User: How can a nanobody grip a surface that mixes exposed hydrophobic side chains with both acidic and basic ones? The target is the guanine nucleotide exchange factor MSS4 homolog from Syrphini, possibly just one domain of it.

Target: MTESNVETEIAEINFENEISDGKNKNCVRCQFCNSLILSKKQGTYLQPNEVFNLPLIHAKNTVDPSEVETEPIKDFWTVGDVFQFENISVSKPVNNLKYLTCADCEKGPVGYQDLGTHKMCYVALSRVKYDK

Starting nanobody: EVQLVESGGGLVQPGGSLRLSCAASGFKIRSSLVSWVRQAPGKGLEWVSYIFGDDGEINYADSVKGRFTISRDNSKNTLYLQMNSLRAEDTASYYCARLGGNHGRIRVWGQGTLVTVSS

In silico complex, binder last:
Amino acid sequence: MTESNVETEIAEINFENEISDGKNKNCVRCQFCNSLILSKKQGTYLQPNEVFNLPLIHAKNTVDPSEVETEPIKDFWTVGDVFQFENISVSKPVNNLKYLTCADCEKGPVGYQDLGTHKMCYVALSRVKYDK
Amino acid sequence: EVQLVESGGGLVQPGGSLRLSCAASGFKIRSSLVSWVRQAPGKGLEWVSYIFGDDGEINYADSVKGRFTISRDNSKNTLYLQMNSLRAEDTASYYCARLGGNHGRIRVWGQGTLVTVSS
């Protein structure tokens, strides 16, 4: 990344203001329809050892997610139970994963569920927005 | 406006069957955690069954497992509960509900439909 991209990325990815005691300080919302996805303190921040290649944003059921171009994501809210979400939909299984999408507007993925780790859910910090 | 409207309740003898319907508007059943819950006279809410996700993951309370079948018709945006081998303890108001948040909090529910199982 260039120096200007670094400054833009720092401003856009300054997630420190959204993390308090390792959890989401503010409610987490859909970027497109503002529907509530997670209430305060329901997600636990994690930066995995390896980046996850998450499909680019698309409307659910318009394309095969495995054929969508991906981007690397490294910052996640982890949620141990899909039923902790205020508003989430899950895809059919794709390579031992299910993709997470806003249930109201059906745009995503905002993250994924790993079927191999007791169905732990991961919401990309860059794929959502926050109150305030 | 988000709305859930239950129908199909009534009086039925023990061992009988009944099918409940829930018409949803203002959100898509296919993308939501939708459930049947019930409330027996003088008691609290009891979760009955849910269907969730694109692959239609289904679960039942132990008290109804093997007797009740949840299903949905995504093209009609409608949720169903087929109730077989009904017992007196199944007497309750049945509600269709959209769940979410901590411990499956009820986000939206309808006005309910009364099922009475009596000889």

Advisor: It has to cover the greasy parts without stranding charges. All structures and binding outcomes here are computational estimates, and none has been measured. Numbering runs sequentially along each chain, not by an antibody scheme.

User: The first step combines Y50->F, D54->Q and G101->W. Binder Y50 packs on target F83, and G101 makes a backbone hydrogen bond with F85. D54 pairs with K60, touches S91 and K92, and bonds backbone to backbone with V90. Is this a gain in affinity?

Advisor: No, predicted affinity falls sharply, and no reliable pose emerges. Lost charge or added bulk could be responsible, but the substitutions cannot be separated.

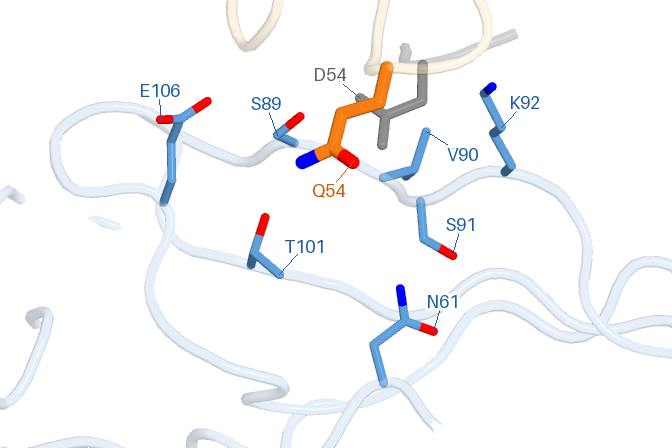
D54->Q near target V90, S91 and K92, with the old side chain gray, the new one orange and target residues blue. The close-ups each come from a single predicted structure, whose polar contacts are dashed; the text goes by what most predictions agree on, which may be fewer bonds.

User: Binder F52, in CDR2, rests on target V82, F83 and V90. Does F52->Y loosen the hold?

Advisor: Yes, the modelled hold is reduced. Y52 keeps V82 and V90 but loses F83, while binder S31 loses its bond to target K60. A hydroxyl probably suits this hydrophobic patch poorly.

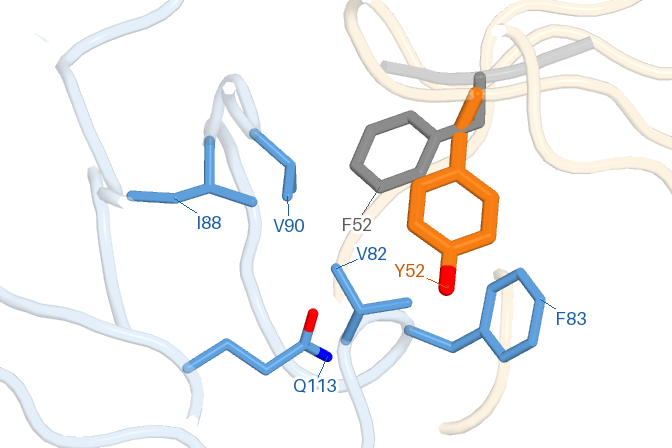
F52->Y beside target V82, F83 and V90.

User: Binder K28 forms a salt bridge with target E106, I29 has no steady contact, and N102 grazes Q42, Q84 and E86. Following K28->R, I29->V and N102->R, how does binding compare?

Advisor: It is predicted to be better, so this becomes the parent, the design that further edits build on. R28 keeps the bridge, V29 stays off the target, and R102 packs on Q42 and Q84. Arginine's reach may help CDR3, though no substitution is isolated.

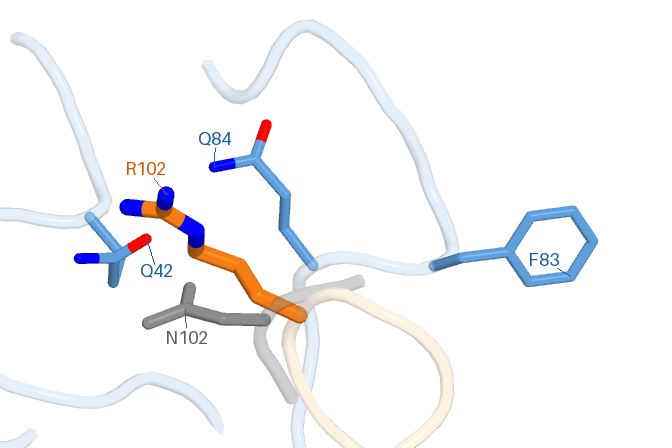
N102->R beside target Q42, F83 and Q84.

User: Binder V34, in CDR1, makes no steady target contact. Does V34->M bring about stronger binding?

Advisor: Yes, stronger binding is predicted, and M34 is carried forward. It makes no steady contact either, and binder D54 stops packing on target K92, so contacts do not explain the gain. Methionine might support the loops from within.

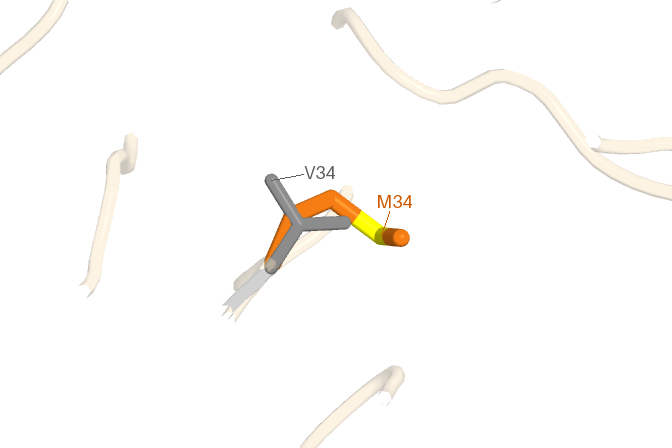
V34->M, with no target residue close enough to draw.

User: Binder L33 packs on target F83, R102 only brushes the target in this parent, and R107 bonds to the E86 backbone and pairs with D104. Are L33->I, R102->N and R107->L bad news?

Advisor: Yes, computed binding suffers badly. I33 touches V82 and F83, and N102 bonds to Q42, but L107 gives up both polar links and binder F52 loses F83. Removing two arginines near acidic residues plausibly contributes.

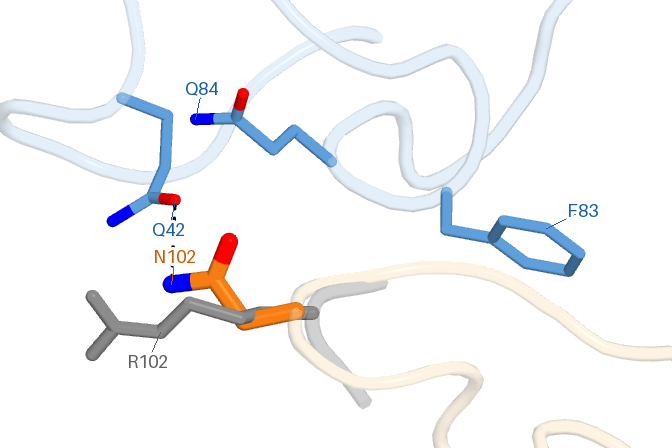
R102->N beside target Q42, F83 and Q84.

User: Binder Y50 lies against target F83. If Y50->R were built alone, would it beat the parent?

Advisor: Probably not; it is predicted to fall far short. R50 still touches F83, and binder E57 even gains salt bridges to target K98 and K119. The contact list does not explain the drop, but an aromatic ring may partner F83 better than a flexible, charged chain.

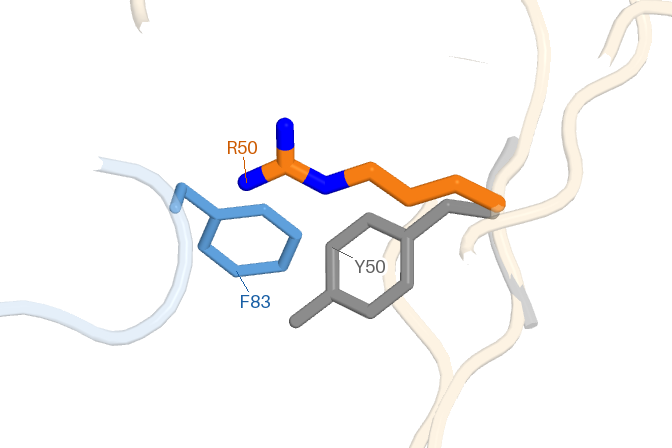
Y50->R beside target F83.

User: Binder D55 packs on target K92 and pairs with K98. Is D55->G a gain-of-affinity substitution?

Advisor: No, it greatly reduces predicted affinity. G55 scarcely reaches K92 and the bridge disappears, despite new hydrogen bonds elsewhere. The carboxylate likely anchors CDR2 by these lysines, and glycine may also loosen the loop.

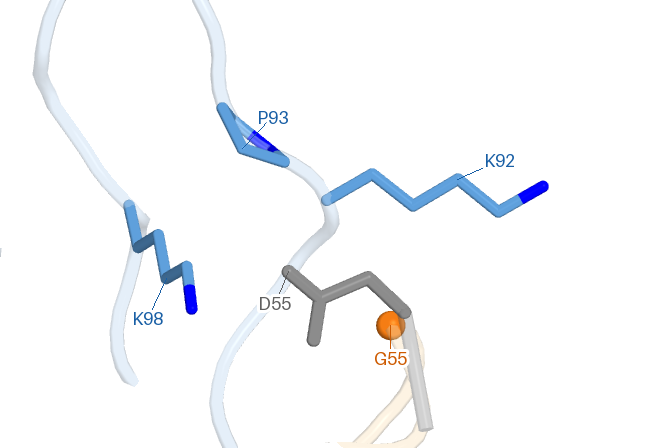
D55->G near target K92, P93 and K98.

User: Binder R30 pairs with target E106, Y50 touches F83, and G101 bonds to the F85 backbone. Do R30->V, Y50->R and G101->T weaken the hold?

Advisor: Yes, the computed hold is much weaker. V30 loses the bridge and R50 stays on F83. T101 packs on F83, F85 and I88 and bonds to the E86 and I88 backbones. Since Y50->R is costly alone, the other substitutions are hard to judge.

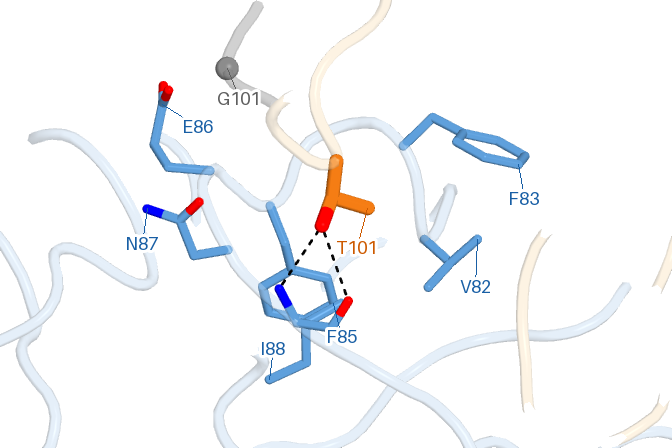
G101->T near target F83, F85, E86 and I88, with the old binder laid onto the new pose.

User: Binder I58 and G104 have no steady contacts, and G100 skims target F85 and E86. After I58->T, G100->Y and G104->H, how does it compare with the parent?

Advisor: It binds far better in the prediction and becomes the new parent. Y100 packs on E86 and N87, H104 packs on F83, and T58 stays off the target. Binder R98 and G101 gain bonds to the A103 and E86 backbones, respectively. The rings probably fill space that the glycines leave empty, though the credit belongs to the set.

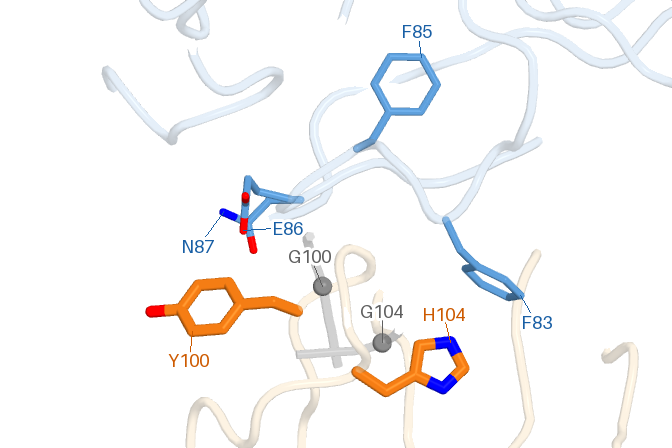
G100->Y and G104->H beside target F83, F85, E86 and N87.

User: Binder D54 pairs with target K60 and lies along V90 to K92, Y100 covers E86 and N87, and G101 bonds to the E86 backbone. Do D54->F, Y100->A and G101->L strengthen binding?

Advisor: No, modelled binding weakens. F54 packs on S89, V90, S91 and E106, and L101 on V82, F83 and F85, both keeping their backbone bonds. However, the K60 bridge goes and A100 hardly reaches the target. The added hydrophobic contact apparently cannot repay such losses.

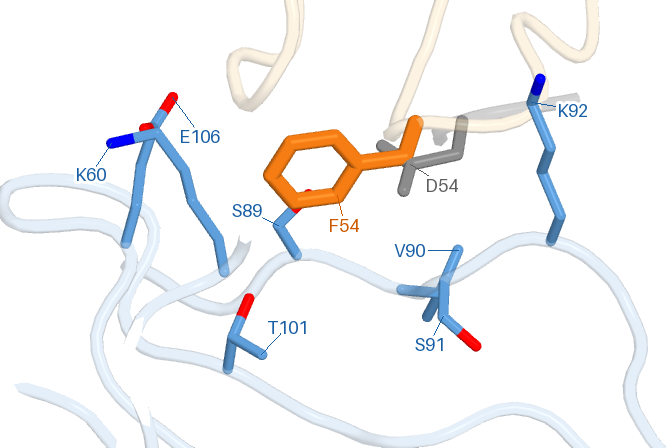
D54->F near target K60, S89, V90, S91 and E106.

User: Take just binder Y100, which rests on target E86 and N87. Is Y100->R bad news?

Advisor: Yes, predicted binding suffers. R100 only grazes E86, and binder H104 loses F83. Despite the nearby acid, this position seems to favor a ring's broad packing surface over a positive charge.

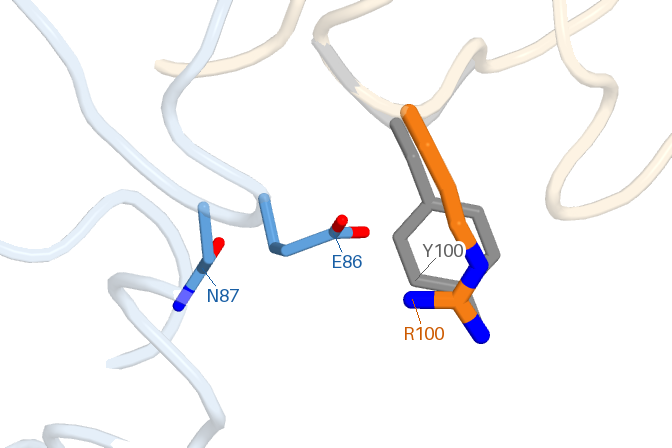
Y100->R beside target E86 and N87.

User: Binder R30 pairs with target E106 but sits near the like-charged K60, and F52 covers V82, F83 and V90. R102 now bonds to S39 and the F83 and F85 backbones, packs on Q42 and pairs with E86. Would a variant with R30->N, F52->L and R102->Y beat the parent?

Advisor: Probably not; it is expected to fall far short, with no dependable pose. Losing two salt bridges and an aromatic ring may outweigh any relief of repulsion.

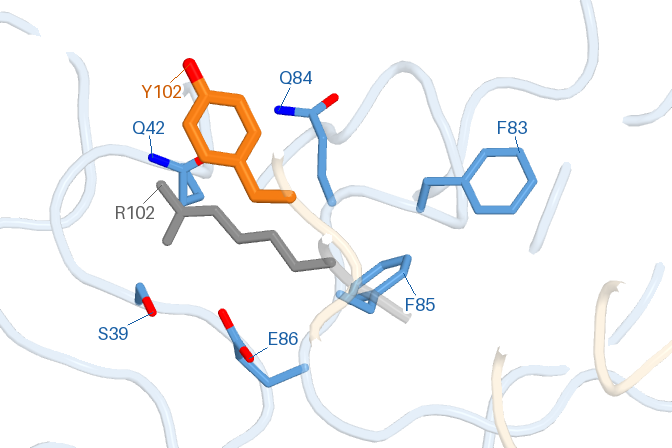
R102->Y near target S39, Q42, F83 and E86.

User: Binder L33, F52 and H104 all touch target F83, and F52 also meets V82 and V90. Do L33->Y, F52->I and H104->Q improve affinity?

Advisor: No, computed affinity drops steeply, and the binder cannot be placed with confidence. Reshaping three neighbors of F83 at once may spoil the fit around it.

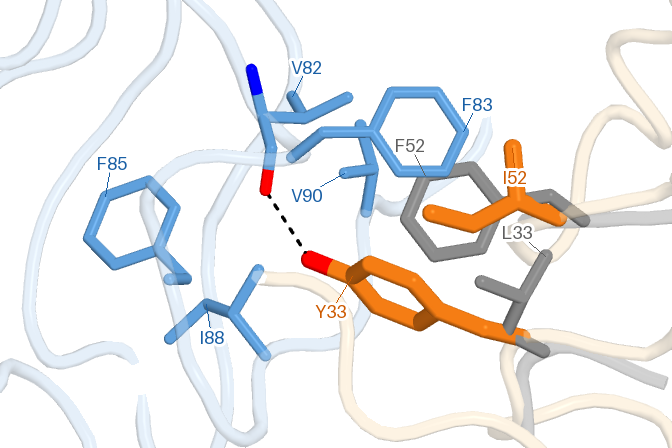
L33->Y and F52->I near target V82, F83 and V90.

User: Binder F52 sits on that hydrophobic patch, R102 pairs with target E86 amid its hydrogen bonds, and R107 bonds to N87 and pairs with D104. Do F52->N, R102->H and R107->M reduce the hold?

Advisor: Yes, the predicted hold is greatly reduced, and the pose is uncertain. A polar amide at the hydrophobic patch and the removal of two positive charges are both plausible causes.

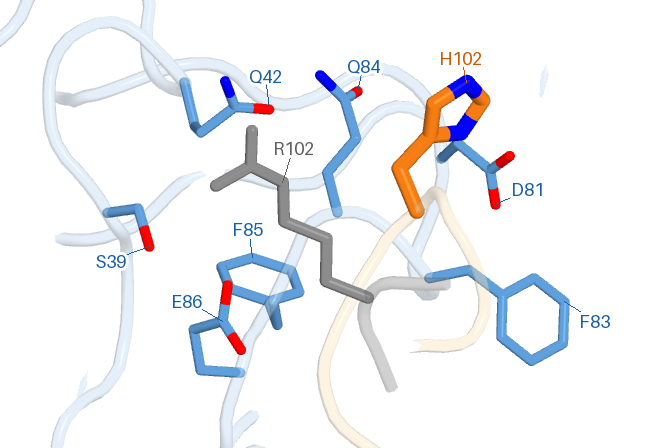
R102->H near target S39, Q42, F83 and E86.

User: Binder S31 bonds to target K60 and E106 and touches A103, Y50 meets F83, and D54 pairs with K60. Following S31->D, Y50->R and D54->L, how does binding compare?

Advisor: It is predicted to be far worse than the parent's, without a trustworthy pose. Y50->R is unfavorable alone in an earlier parent, D31 could repel E106, and L54 cannot form a salt bridge.

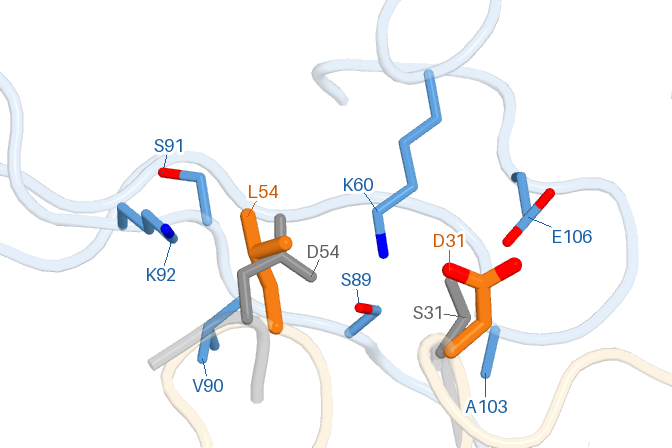
D54->L and S31->D near target K60, V90, A103 and E106, with the variant laid onto the parent's pose.

User: Which design is best overall, and what does this target want?

Advisor: The best carries K28->R, I29->V, V34->M, I58->T, G100->Y, N102->R and G104->H. It has a confidently modelled interface and is predicted to bind far better than the start.

Final nanobody: EVQLVESGGGLVQPGGSLRLSCAASGFRVRSSLMSWVRQAPGKGLEWVSYIFGDDGETNYADSVKGRFTISRDNSKNTLYLQMNSLRAEDTASYYCARLYGRHHRIRVWGQGTLVTVSS

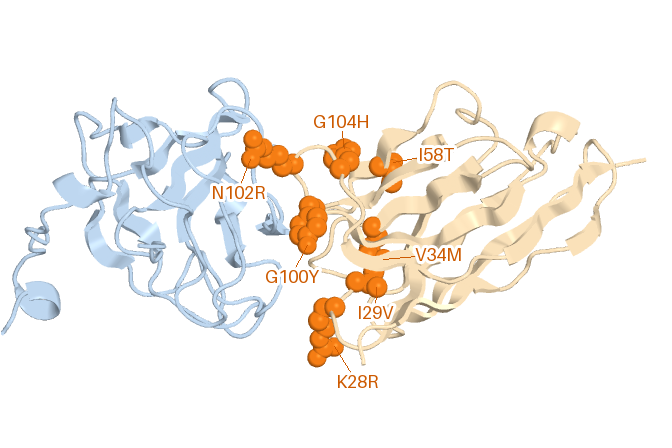
The final complex, with the target pale blue, the binder pale orange and side chains that differ from the start as orange spheres.

The predictions favor surrounding target F83 with binder L33, Y50, F52 and H104, with phenylalanine at 52 also covering V82 and V90. They favor tyrosine at binder 100 against target E86 and N87, and methionine at 34, away from the interface.

Around that center, they favor matched charges. Binder D54 and D55 meet target K60 and K98, R30 and the small, polar S31 meet E106, and the CDR3 arginines at 98, 102, 105 and 107 meet E86 and D104. Of these, only D55 is probed alone.

The clearest things to avoid, by these predictions, are arginine at binder 50 or 100, an added hydroxyl at 52, and glycine at 55. Trading salt bridges for extra hydrophobic contact also looks unfavorable, though that evidence comes from combined substitutions.